Side-chain swaps in a minibinder against a Trypanosoma calpain-like protein

The target was a putative calpain-like cysteine peptidase from Trypanosoma, possibly a single domain of it: MGCGSSKSKTKADDFVNGRPSDSFPYDEIRKCTERDNGLLFRLVSGDRKQWAFYNDSKTYEFHITVYFSSHSRVEPLGDTTVVRDPTDGRLVAKTIVYPCLTELFVQGDIDGFDAEYQAVVLTEEYKRKKAEMKSKKHAAQANDDLE

The starting design was a 78-residue minibinder: QRRGRSRAEREREARRERLVQQFISAMIKFYRKLEAEGASLSQEEKNRRYREFLEEFARENGLSAEELDEVVEDWFAQ

Modelled complex:
Amino acid sequence: MGCGSSKSKTKADDFVNGRPSDSFPYDEIRKCTERDNGLLFRLVSGDRKQWAFYNDSKTYEFHITVYFSSHSRVEPLGDTTVVRDPTDGRLVAKTIVYPCLTELFVQGDIDGFDAEYQAVVLTEEYKRKKAEMKSKKHAAQANDDLE
Amino acid sequence: QRRGRSRAEREREARRERLVQQFISAMIKFYRKLEAEGASLSQEEKNRRYREFLEEFARENGLSAEELDEVVEDWFAQ
């Protein structure tokens, strides 16, 4: 019963829960983590010289830090912050990508990088509200299922 | 052999999915702010801020009250 693993698709390659924003026309995509719940994808547009990240998880926000070489020339996009590290000259870019969202990251010429990705659980207030909505949906479906 | 969905149906679904994605981002940011202030806010104040958040989201995206409710329910169903 292990068939079908080679064509696990929704609207794009490996997406399970959603899809990247239609406004970002990527021509390259890479999975950023190897863990089972690591549904973080890096999207690259060669034409725009842009990176974006897509978070295909429902339960995590991803905190992203990328250290670009001092030879790289990148500018922040979206909510990304970019700060030059005074000790080694690298450009440190950071952003947070929330569940099922695509966030623009940087634009420019990249000559090397090192990346760190951290999955962070959602706030208690957000989780509480989502649980409340689940209760409301179950009540509505019970009524609909009586047909 | 699928004839598939019409262009209008695909565009409507894509719009709805993007709205849910925008809603998730806005809601998590809202709740992070609320959590940072939470010790000083009564439950009544939290409820009022949540209602204001929903109204602003609907206004920014041109949603009726019914459409907003659908986005919230779609978000949960995902």
């Amino acid at each position: 019963m292990g068939c079908g693993s080679s064509k696990s698709k929704t609207k794009a390659d490996d997406f399970v829960n959603g899809r990247p924003s239609d406004s970002f026309p990527y021509d390259e995509i890479r999975k950023c983590t190897e863990r089972d719940n690591g549904l973080l994808f890096r999207l690259v547009s060669g034409d725009r010289k842009q990176w974006a990240f897509y978070n295909d998880s429902k339960t995590y926000e991803f905190h992203i830090t990328v250290y670009f070489s001092s030879h790289s020339r990148v500018e922040p996009l979206g909510d990304t912050t970019v700060v030059r590290d005074p000790t080694d000259g690298r450009l440190v870019a950071k952003t947070i990508v929330y569940p099922c969202l695509t966030e623009l990251f940087v634009q420019g010429d990249i000559d090397g990088f090192d990346a760190e990705y951290q999955a962070v659980v959602l706030t208690e207030e957000y989780k509480r509200k989502k649980a409340e909505m689940k209760s409301k949906k179950h009540a509505a479906q019970a009524n609909d299922d009586l047909e | 052999q699928r004839r598939g969905r019409s262009r209008a149906e695909r565009e409507r679904e894509a719009r709805r999915e993007r709205l849910v994605q925008q809603f998730i981002s806005a809601m998590i940011k809202f709740y992070r702010k609320l959590e940072a202030e939470g010790a000083s806010l009564s439950q009544e104040e939290k409820n009022r801020r949540y209602r204001e958040f929903l109204e602003e989201f609907a206004r920014e995206n041109g949603l009726s009250a019914e459409e907003l409710d659908e986005v919230v329910e779609d978000w949960f169903a995902q």

The target site combined strands and loops around Y98, P99, C100 and L101 with a lysine-rich helix bearing Y126 and M133. The binder faced it with helices 1 and 3. All structures and binding outcomes were computed, and none came from measurement. Each mutant was made from the best design so far, called the parent sequence.

Relative to the starting design, R18→I + K33→R strengthened the predicted interaction. Neither helix 1 position had held a steady contact. In a shifted pose, I18 rested against target N17 and C100, and R33 formed a salt bridge with target D79, while binder E17 paired with target K58. Either swap could have been responsible, and both were carried forward.

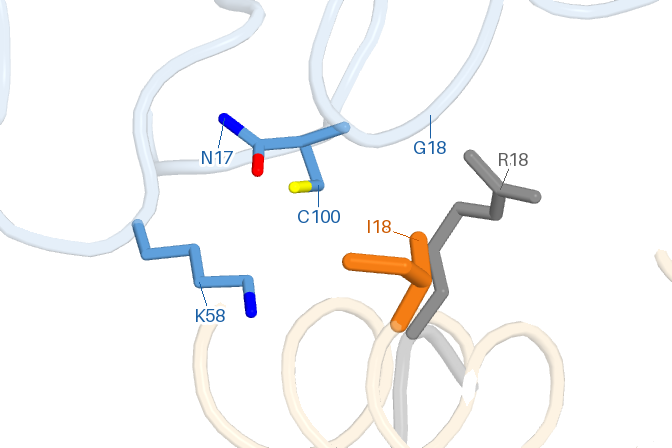
R18→I near target N17, G18, K58 and C100, with the old binder laid onto the new pose, the old side chain gray, the new one orange and target residues blue. Dashes in these pictures mark polar contacts in a single prediction; the discussion ignores those that don't recur across predictions.

Benchmarked against the parent sequence, Y31→D + E73→D ranked higher for predicted binding, and both swaps were kept. Y31 had lain against target K129 and M133, whereas D31 formed a salt bridge with K129, which may have outweighed its proximity to the like-charged target E132. In helix 3, D73 retained the bridge to target K137.

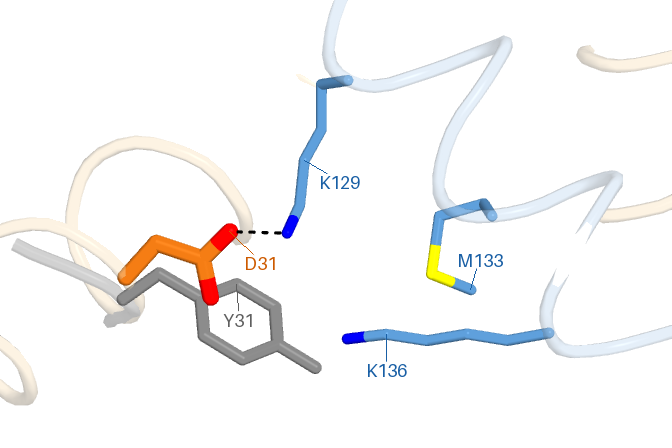
Y31→D beside target K129, M133 and K136.

D31→M + R33→K severely compromised predicted affinity and was dropped. K33 still paired with target D79, while M31 touched target K129 and M133 without a salt bridge. The lost charge was a plausible cause, although binder E35 picked up a bridge to K129 and neither swap was tested alone.

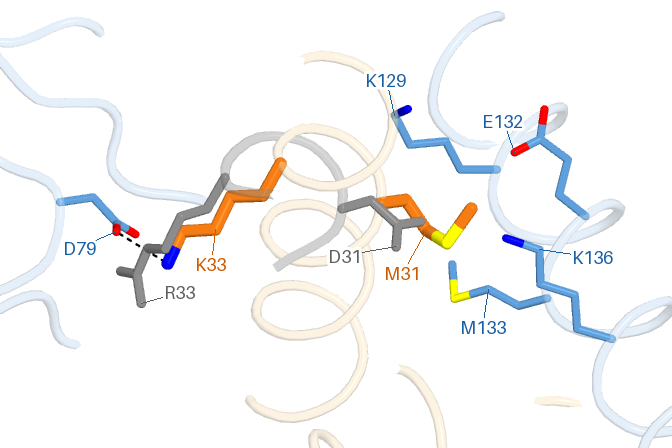
D31→M + R33→K with target D79, K129 and M133.

With I18→S, predicted binding moved downward. Isoleucine had covered target N17, G18 and C100, but the small, polar serine held no lasting contact. The pose shifted and binder Q22 lost its hydrogen bond to the C100 backbone, suggesting that nonpolar bulk at position 18 steadied helix 1.

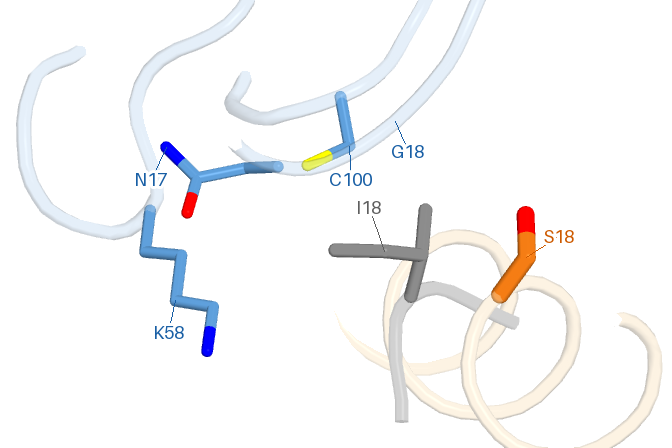
I18→S near target N17, G18 and C100.

When R33→E was introduced, the modelled complex was far weaker. The salt bridge with target D79 gave way to two neighbouring negative charges, which probably repelled each other. Binder I18 also lost touch with target C100.

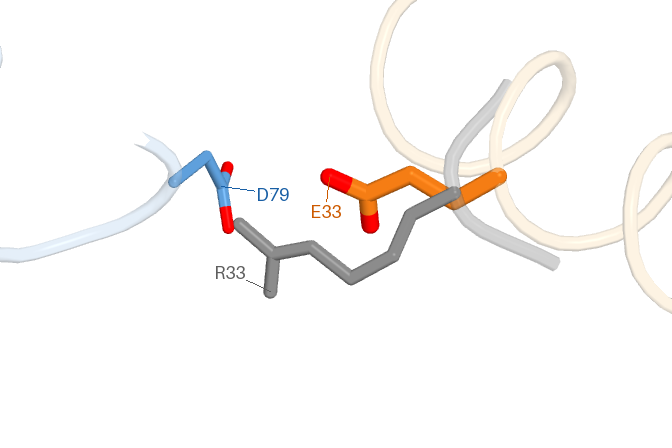
R33→E opposite target D79.

Relative to the parent sequence, Q78→N weakened the predicted interaction. This terminal loop residue hydrogen-bonded to target K130 through its backbone in both versions, so the contacts did not explain the decline.

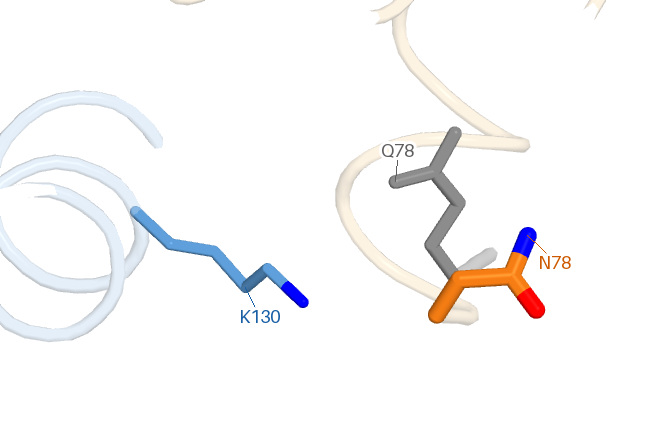
Q78→N beside target K130.

The R32→E + W75→Y mutant ranked far below the parent sequence for predicted binding. R32 in helix 1 had bridged target E61 and E125, which glutamate could not do, and only a hydrogen bond to target Y98 survived. In helix 3, W75 had lain across target K129, K130 and M133, where the smaller tyrosine found no stable hold. Either loss could have dominated.

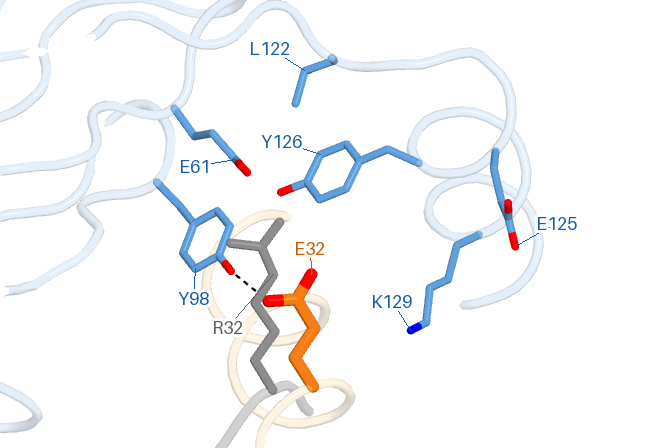
R32→E among target E61, Y98 and E125.

The Q21→D swap in helix 1 compromised predicted affinity. Glutamine had touched target K58, P99, C100 and Y126, hydrogen-bonding to the last. Aspartate gained a salt bridge with K58 but lost P99 and Y126, and binder I18 lost contacts too. The new charge pair apparently did not repay the reduced packing.

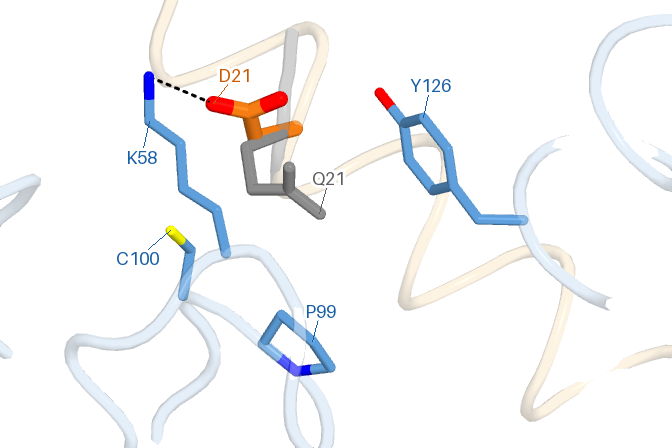
Q21→D with target K58, P99, C100 and Y126.

For Q22→M, predicted binding stayed about level, and the parent sequence was retained. Methionine preserved the packing against target C100 and L101 without the hydrogen bond to the C100 backbone. That bond may have mattered little, or nonpolar contact may have compensated.

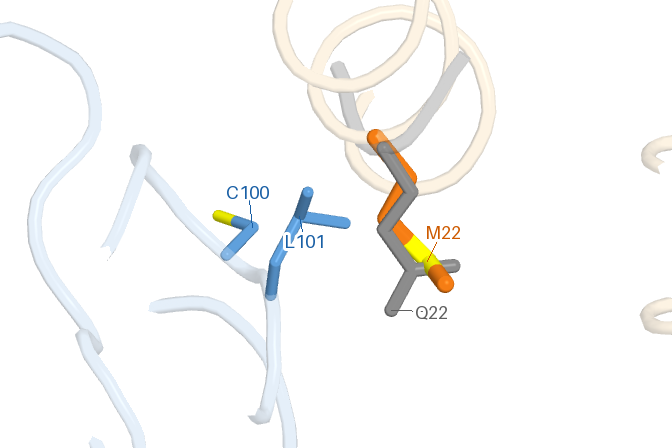
Q22→M beside target C100 and L101.

When Q22→Y + R32→N was introduced, the modelled complex was much weaker. The pose moved, and Y22 met target G18 and C100 but gave up L101 and the backbone hydrogen bond. The short, neutral N32 hydrogen-bonded to target K129 instead of bridging E61 and E125. New salt bridges elsewhere evidently fell short of offsetting these losses.

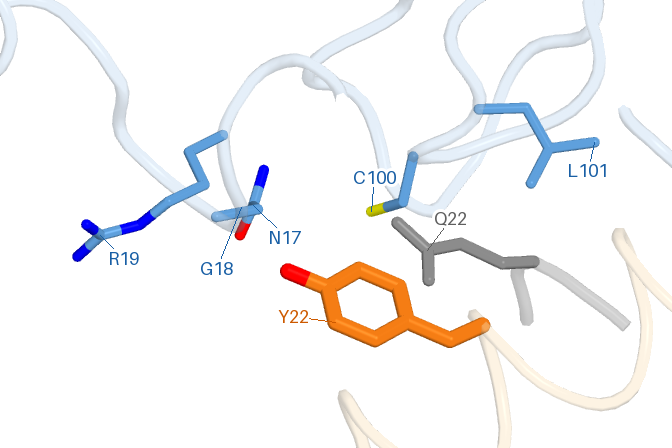
Q22→Y near target G18, C100 and L101.

Compared with the parent sequence, I18→R + I28→V made the predicted interaction far weaker. R18 kept only target G18 and brought a positive charge close to target R19. In helix 1, the shorter V28 retained target Y98 and Y126 but no longer reached E125. Repulsion and looser packing may both have contributed.

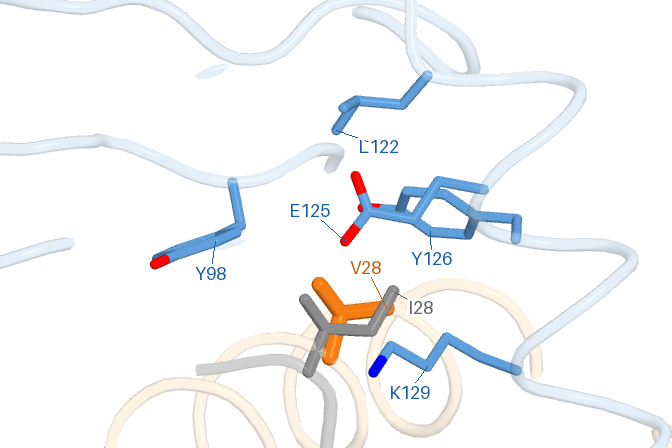
I28→V among target Y98, E125 and Y126.

Benchmarked against the parent sequence, Q21→I ranked higher for predicted binding and was carried forward. Isoleucine stayed against target K58, P99 and C100 while losing Y126 and its hydrogen bond. Since aspartate had also lost Y126 and fared worse, nonpolar packing around P99 and C100 seemed to suit this position better than a charge.

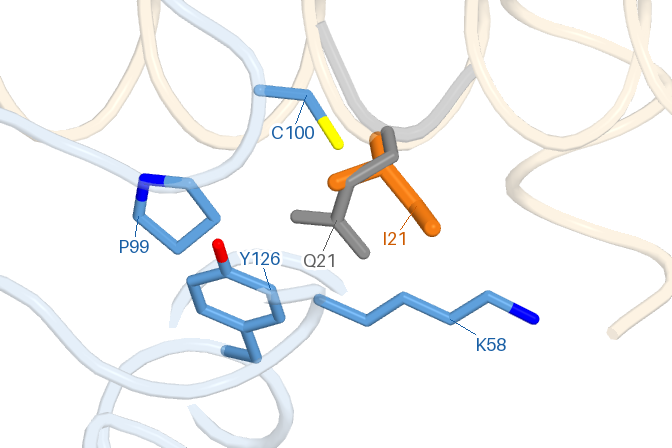
Q21→I with target K58, P99, C100 and Y126.

S25→A + K29→E, both in helix 1, sharply reduced predicted affinity. Lacking a hydroxyl, A25 lost the hydrogen bonds to target Y126 and the P99 backbone and touched only L101. K29 had bridged target D79 and E103, whereas E29, now sharing their charge, merely grazed L101. The pose shifted and binder Q22 disengaged, but the effects of the swaps could not be separated.

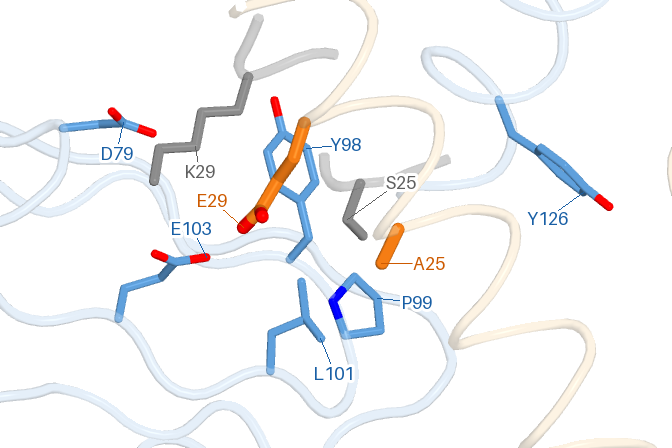
S25→A + K29→E with target D79, P99, L101, E103 and Y126.

For Q22→Y + M27→L, the direction of predicted binding was downward. Y22 kept target L101 but lost both packing and hydrogen bonding with C100. Further along helix 1, L27 met target K129 and M133 as methionine had. The contacts thus pointed to the bulky tyrosine without excluding a cost from leucine.

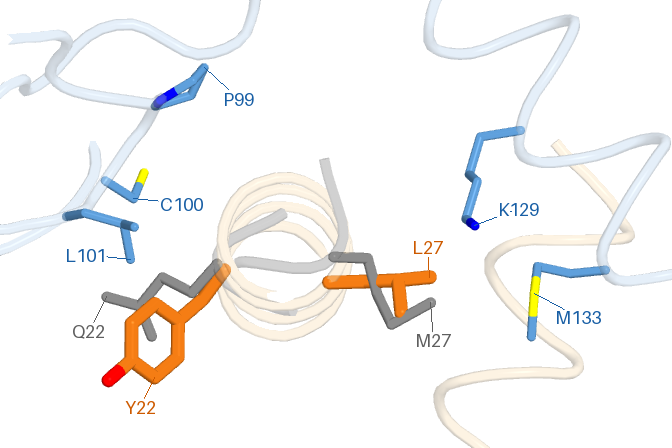
Q22→Y + M27→L with target C100, L101, K129 and M133.

With D31→N + R32→Y in place, the modelled complex was weaker. N31 traded the bridge to target K129 for contact with M133. Y32 touched and hydrogen-bonded to target E125 but lost E61 and Y98. Neutral polar groups appeared to be incomplete substitutes for these charges.

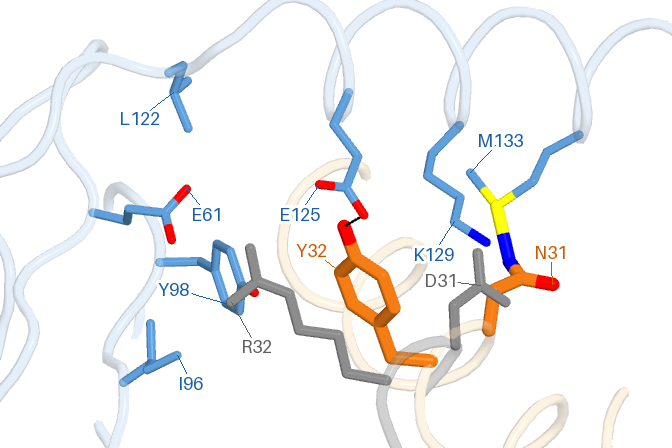
D31→N + R32→Y among target E61, Y98, E125, K129 and M133.

Relative to the parent sequence, K29→Y + D31→Y greatly weakened the predicted interaction. In a shifted pose, Y29 spread over target D79, Y98, L101 and E103 and hydrogen-bonded to the I96 backbone, while Y31 touched target M133. Both positions lost their salt bridges, which aromatic packing apparently could not replace.

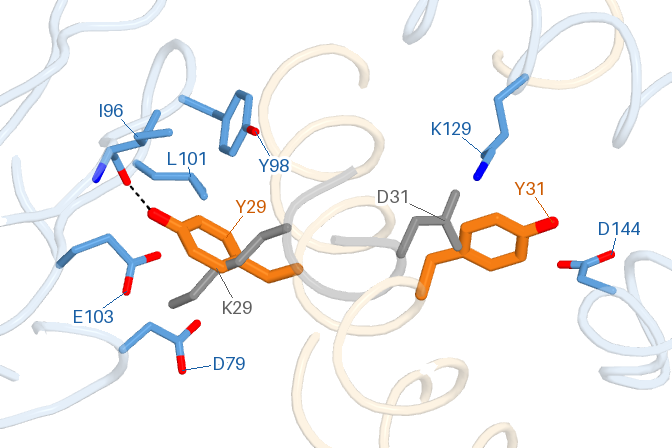
K29→Y + D31→Y with target D79, I96, Y98, E103 and K129.

The I18→R + R32→F mutant ranked far lower than the parent sequence for predicted binding. The pose changed, and R18 touched only target G18. F32 lay against target Y98 and E125 but could form neither salt bridges nor a side-chain hydrogen bond. Both losses resembled earlier ones, though their shares were unresolved.

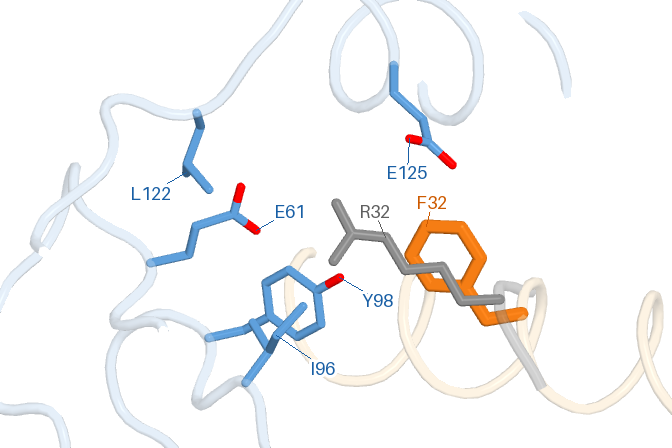
R32→F among target E61, Y98 and E125.

The best design carried R18→I + Q21→I + Y31→D + K33→R + E73→D. It ranked far above the start for predicted binding, and its interface was modelled with confidence.

Its sequence was: QRRGRSRAEREREARREILVIQFISAMIKFDRRLEAEGASLSQEEKNRRYREFLEEFARENGLSAEELDEVVDDWFAQ

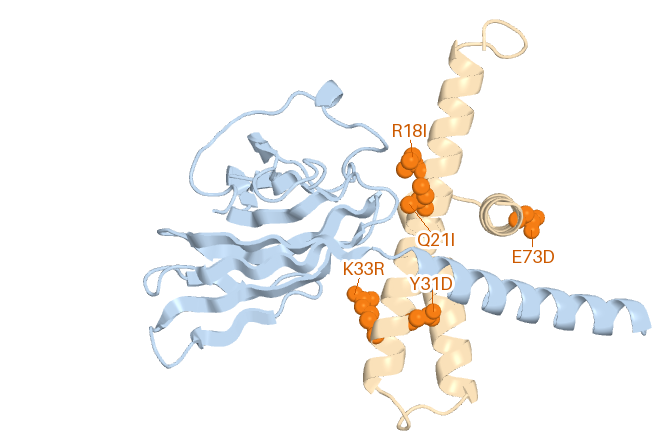
The final complex, with the target pale blue, the binder pale orange and side chains that differ from the start as orange spheres.

Overall, the predictions favored a binder helix 1 with a largely nonpolar stretch followed by matched charges. Isoleucines at 18 and 21 covered the area around target C100, and position 22 accepted glutamine or methionine. Binder S25 supplied a small hydrogen-bonding group, and I28 lay against target Y98 and Y126. Binder K29, R32 and R33 met the acidic target residues E61, D79, E103 and E125, while binder D31 paired with target K129. From helix 3, the aromatic W75 and F76 covered target M133 and nearby lysines, and D73 bridged target K137.

Single swaps indicated that the predictions disfavored serine at binder position 18, acidic residues at 21 or 33, and asparagine at 78. Paired swaps argued, less directly, against neutralizing or reversing the charges at 29, 31 and 32, shrinking S25, I28 or W75, and placing arginine at 18 or tyrosine at 22.